Fitting a nanobody to a DUF2922 protein

An exposed strand with oily side chains around it poses a double problem: a binder has to satisfy polar backbone groups while also covering nonpolar surface. The DUF2922 domain-containing protein from Eubacteriales presented such a site, flanked by a helix and a loop. All structures here were predicted, and all effects on binding were computed, not measured.

Target sequence, possibly one domain of the protein: MAITTKKVLRMTFSNAAGKAVTISLNQPKEGITVAEIESVMDQIISKDIFFTSGGGLVSKRDIKIVDTTTEDLYEQPEG

Starting nanobody: QVQLQESGGGLVQAGGSLRLSCAASGSGFIFAIMGWYRQAPGKLRELVAAISRKGIAKYADSVKGRFTISRDNAKNTVYLQMNSLKAEDTAVYYCNALEETEDGWQAYWGQGTQVTVSS

Co-folded model of the target and the binder:
Amino acid sequence: MAITTKKVLRMTFSNAAGKAVTISLNQPKEGITVAEIESVMDQIISKDIFFTSGGGLVSKRDIKIVDTTTEDLYEQPEG
Amino acid sequence: QVQLQESGGGLVQAGGSLRLSCAASGSGFIFAIMGWYRQAPGKLRELVAAISRKGIAKYADSVKGRFTISRDNAKNTVYLQMNSLKAEDTAVYYCNALEETEDGWQAYWGQGTQVTVSS
Repeated sequence: MAITTKKVLRMTFSNAAGKAVTISLNQPKEGITVAEIESVMDQIISKDIFFTSGGGLVSKRDIKIVDTTTEDLYEQPEG
Repeated sequence: QVQLQESGGGLVQAGGSLRLSCAASGSGFIFAIMGWYRQAPGKLRELVAAISRKGIAKYADSVKGRFTISRDNAKNTVYLQMNSLKAEDTAVYYCNALEETEDGWQAYWGQGTQVTVSS
């Protein structure tokens, strides 16, 4: 296949020091909703399961799906 | 390629017990956080329990005192001992792992295992 695609869900939080902390998930499920993503992020915050150098996660900052398409224009012969 | 494989689900009577296992493969490192979420039909996925690399555990209020999370770092495996099961515990249970990377954090999910509690 000369063309590949991938999707990455990026969930960004602010920690107690105001720094961005991003958790990435490869190949998020088809049909995932913003409500489902927000619910998981809220529980990560409320259950305080995550430590960073700037303290725990305190708020949601950003939710993105990053869609990357790669076209391979040359395939090297096996040497 | 990291893959998470759940096992141990099934049908159990109320008051009974089940032990879920989740083994990670394709990873050359010990995950910072492993845990379990569950999802009942028509509901959002909820956190059940999480455990750090050092063994610090956190639980949803609804399962405290009944469920125990543990992990075996040498096997990259997380377990959930579920005791005193109730009908409300019926759900698909998903294994979750979080790893530190140079660029941030990477999350992984398993495919889920069904737990059904009959009365």

Numbering runs sequentially along each chain, without an antibody scheme. Initially, the nanobody's CDR3 paired with target strand residues T22 and S24, its CDR1 and CDR2 met the loop at I49 and F50, and its framework lay against the helix. Each design changed one binder residue in the template, the best sequence so far.

The first substitution was L98W, at a CDR3 leucine that rested against target F50. The design underperformed badly in silico, and no reliable complex emerged. Tryptophan may have been too bulky for the space.

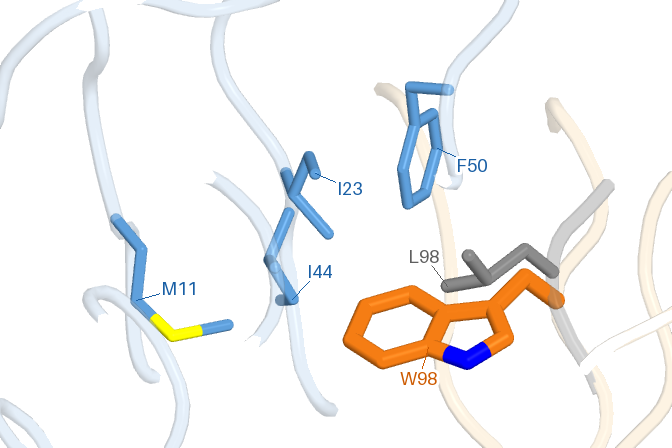
L98W near target M11, I23, I44 and F50, with the old side chain gray, the new one orange and target residues blue. Here and below, any dashes link polar atoms that lie close in one sampled model; the text goes by what most predictions agree on, which may be fewer bonds.

W105M replaced a CDR3 tryptophan that touched target I23 and F50 and formed backbone hydrogen bonds with T22 and S24. Predicted binding was reduced. Methionine kept the same partners, so contacts alone did not explain the drop, though a flexible chain may cover them less well than a flat ring.

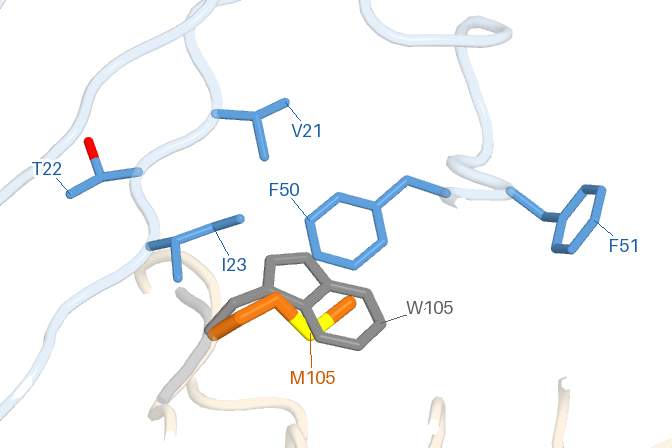
W105M beside target V21, I23 and F50.

W105Y put a smaller ring against I23 and F50, and predicted binding was essentially unchanged. Tyrosine preserved the tryptophan's contacts and added target V21, while binder D103 gained a backbone bond to T22. Either aromatic seemed adequate, and the template kept tryptophan.

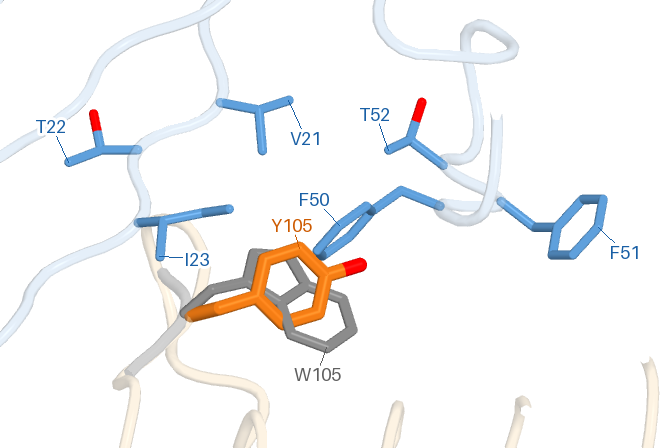
W105Y among target V21, I23, F50 and F51.

Q106K altered a CDR3 glutamine that lay against target S24 and hydrogen-bonded to its backbone. This was a much poorer predicted binder, with no dependable placement on the target. A long, positively charged side chain may have been unwelcome beside the strand.

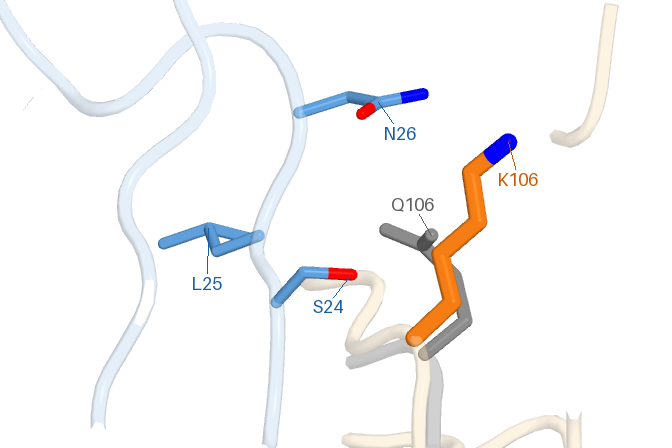
Q106K next to target S24, L25 and N26.

In Y108L, the original CDR3 tyrosine only grazed target L25. By the model, the design was far less likely to bind, and its position was uncertain. So slight a contact could not explain this; the tyrosine perhaps supported the shape of CDR3.

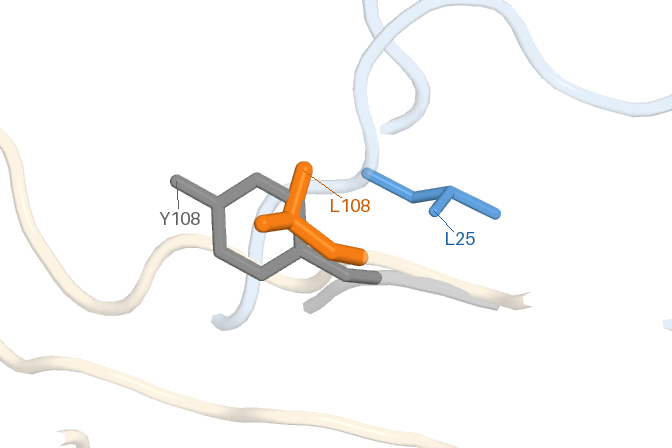
Y108L near target L25.

A50L enlarged a CDR2 alanine that touched target I49. The design outperformed the template in silico and replaced it. Leucine reached target K47 and F50 as well as I49. Binder I33 and S52 also met I49, and Y59 bonded to the K47 backbone, although Y37 lost target V40. The larger side chain probably filled space against the oily loop.

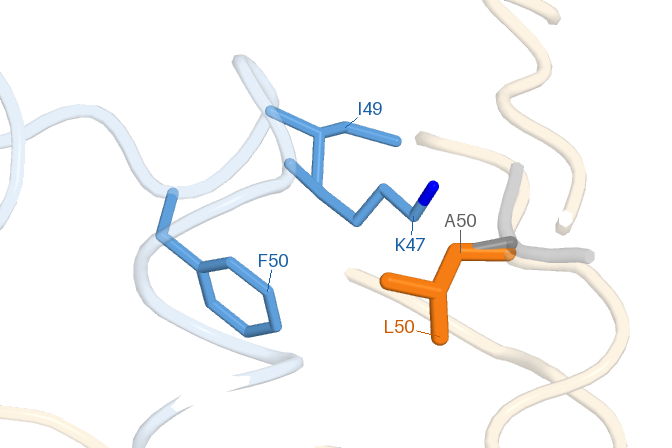
A50L facing target K47, I49 and F50.

G104K added a side chain to a CDR3 glycine that brushed target V21 and T22. Predicted binding fell. Lysine hardly reached T22, and despite some gains elsewhere, binder D103 lost its backbone bond to T22 and L50 lost K47 and F50. The loop may have needed glycine's flexibility.

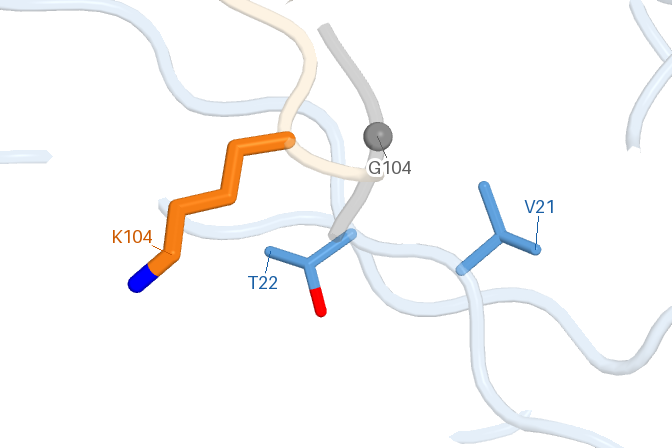
G104K beside target V21 and T22.

A107M lengthened a CDR3 alanine that touched target L25 and paired with the S24 backbone. It gave a better predicted binder, which became the template. Methionine kept the backbone bond and reached target M11 and I23 in place of L25. Other contacts shifted both ways, with binder L98 gaining I23 and D103 losing T22. A flexible nonpolar chain plausibly suited this hydrophobic face of the strands.

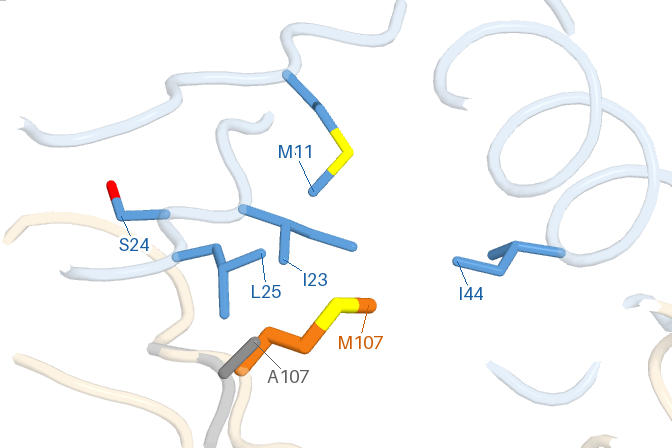
A107M among target M11, I23, S24 and L25.

L98Y changed the leucine that now contacted both target I23 and F50. Predicted binding improved, and the substitution was carried forward with A50L and A107M. Tyrosine had the same partners, and binder M107 picked up L25. Its ring may have filled the space better than leucine without the bulk of tryptophan, though tryptophan had been tried in an earlier template.

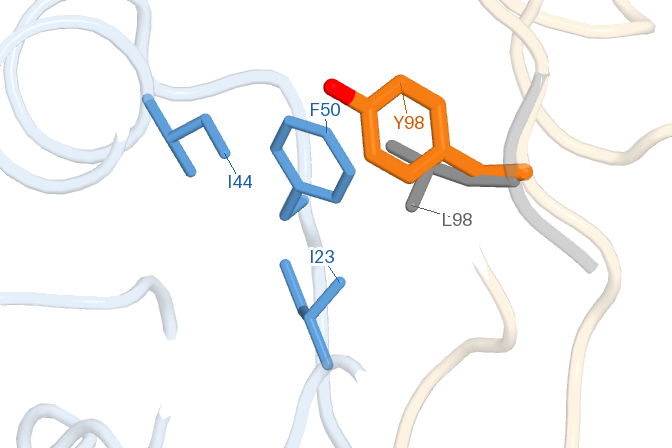
L98Y with target I23, I44 and F50.

Y98G removed that ring from I23 and F50. The design was much less likely to bind, by the model, which could not place it convincingly. Glycine presumably left a cavity and may have loosened the base of CDR3.

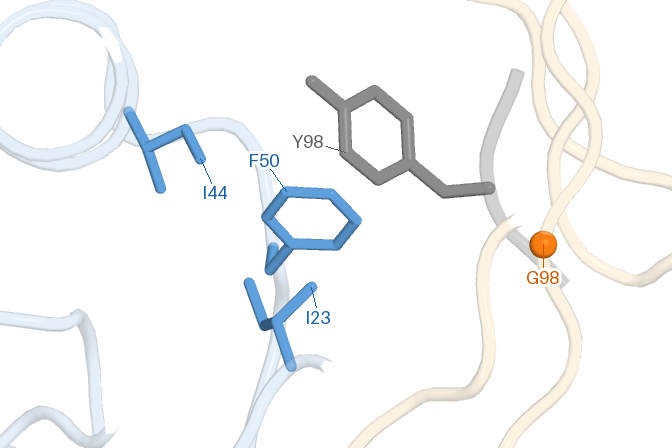
Y98G near target I23, I44 and F50.

Q106E introduced a negative charge where glutamine bonded to the target S24 backbone. Predicted binding held about level, so glutamine stayed. Glutamate traded the S24 contacts for a hydrogen bond to target N26. The earlier trouble with lysine therefore seemed to reflect its length or positive charge more than the loss of one bond.

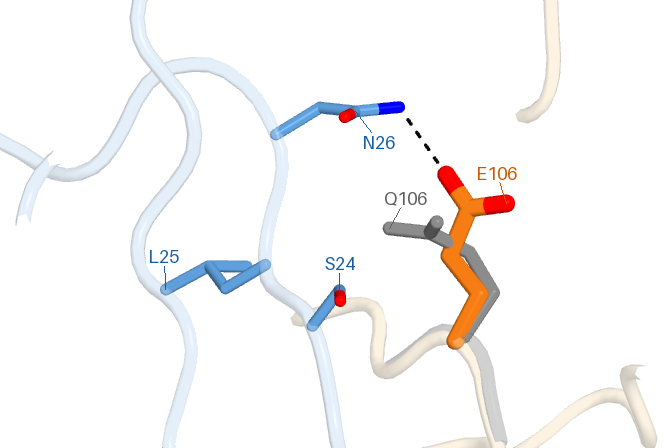
Q106E alongside target S24, L25 and N26.

L50T shortened the CDR2 leucine, which in this template lay against target I49 and F50. The design performed about equally in silico and was not adopted. Threonine touched only I49, binder S52 and K58 lost their packing on the loop, and K58 bonded to the target D48 backbone. That new bond may have offset the losses; leucine was apparently not the only workable choice.

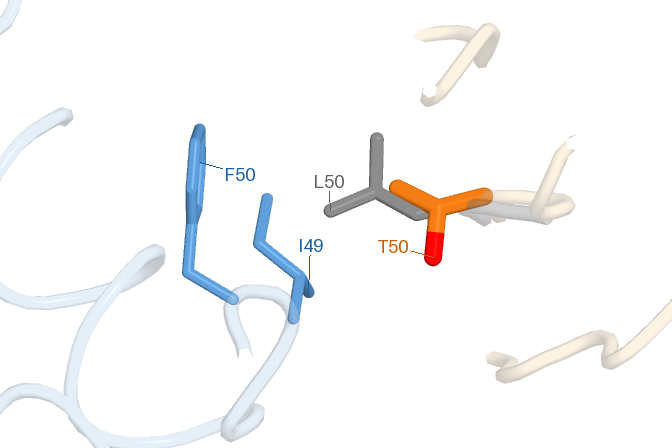
L50T facing target I49 and F50.

With Y98R, arginine replaced the tyrosine against target I23 and F50. Predicted binding was sharply reduced, and no trustworthy complex was found. Burying a charge among nonpolar side chains was the likely cost.

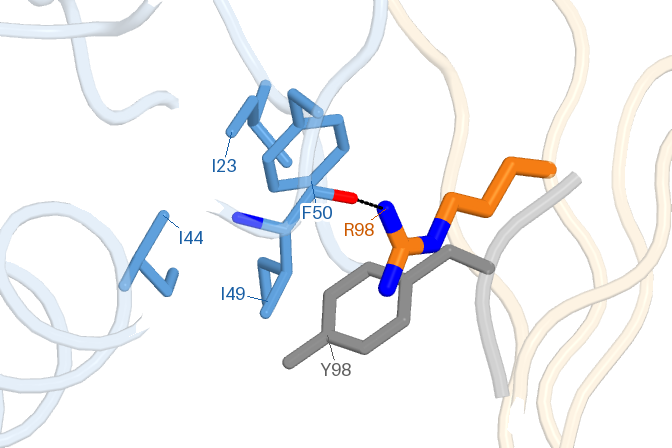
Y98R near target I23, I44, I49 and F50.

Y98E placed the opposite charge against the same two residues. It too was a far poorer predicted binder. Glutamate kept F50 but lost I23, and binder Q106 let go of S24. New contacts with the helix, including a hydrogen bond from binder Q39 to target E36, did not compensate. This spot appeared to reject either charge.

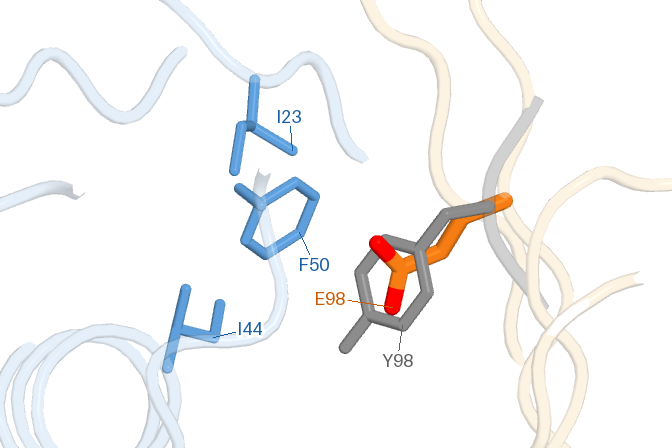
Y98E with target I23, I44 and F50.

K58M neutralized a CDR2 lysine that lay along target K47 and I49. Predicted binding barely moved, and lysine remained. Methionine touched the same residues, suggesting that the nonpolar stretch of the chain mattered more than its charge.

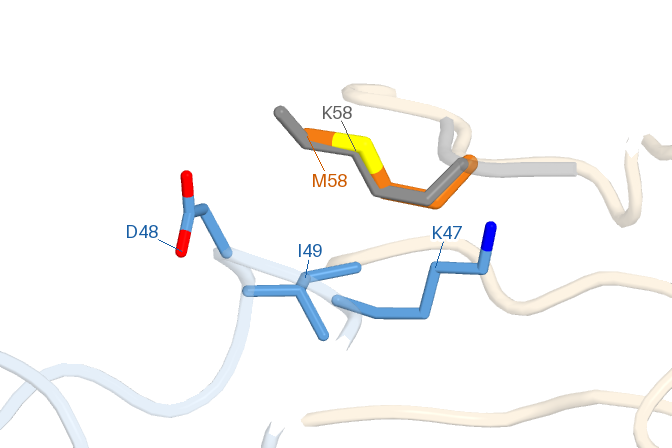
K58M beside target K47, D48 and I49.

W105Y was tried again in the current template, where tryptophan covered target V21, I23, F50, F51 and T52. The design was about as likely to bind, by the model, and the template stood. Tyrosine kept I23, F50 and both backbone bonds, and added a hydrogen bond to the F51 backbone, while binder D103 formed a salt bridge with target R10. These polar gains may have balanced the smaller ring.

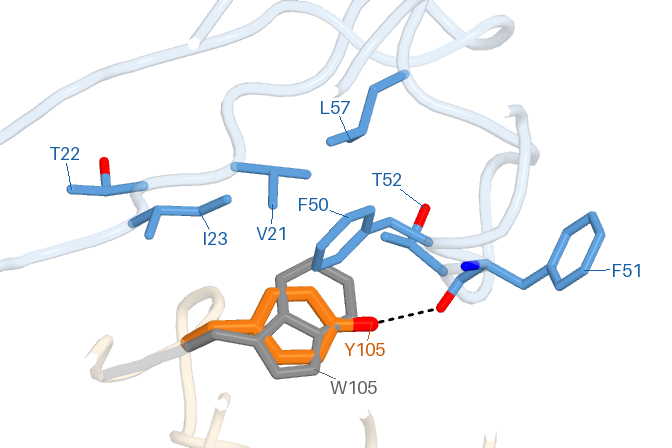
W105Y among target V21, I23, F50, F51 and T52.

The best design overall was A50L+L98Y+A107M. It far outperformed the starting nanobody in silico, and its interface was predicted with confidence.

Final sequence: QVQLQESGGGLVQAGGSLRLSCAASGSGFIFAIMGWYRQAPGKLRELVALISRKGIAKYADSVKGRFTISRDNAKNTVYLQMNSLKAEDTAVYYCNAYEETEDGWQMYWGQGTQVTVSS

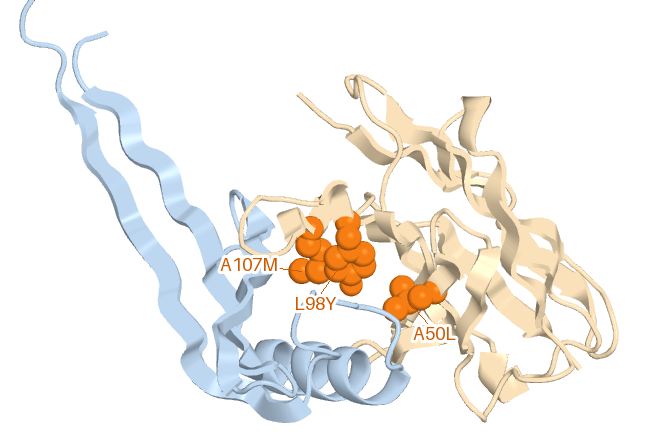
The final complex, with the target pale blue, the binder pale orange and the substituted side chains as orange spheres.

For this target, the predictions favored a CDR3 that paired its backbone with target T22 and S24, through binder positions 103, 105 and 107, while covering the hydrophobic patch around I23 and F50. Binder position 98 did best with tyrosine and accepted leucine, 105 preferred an aromatic ring, and 107 benefited from a methionine reaching target M11, I23 and L25. Against target I49, position 50 favored leucine over alanine and later tolerated threonine, while 58 took lysine or methionine. Position 106 accepted glutamine or glutamate. Framework residues Y37, L44, R45 and L47 met the helix, but their preferences went untested.

The predictions argued against glycine, tryptophan or a charged residue at binder position 98, lysine at 104 or 106, and methionine at 105. They also favored keeping Y108 over leucine, even though it scarcely touched the target.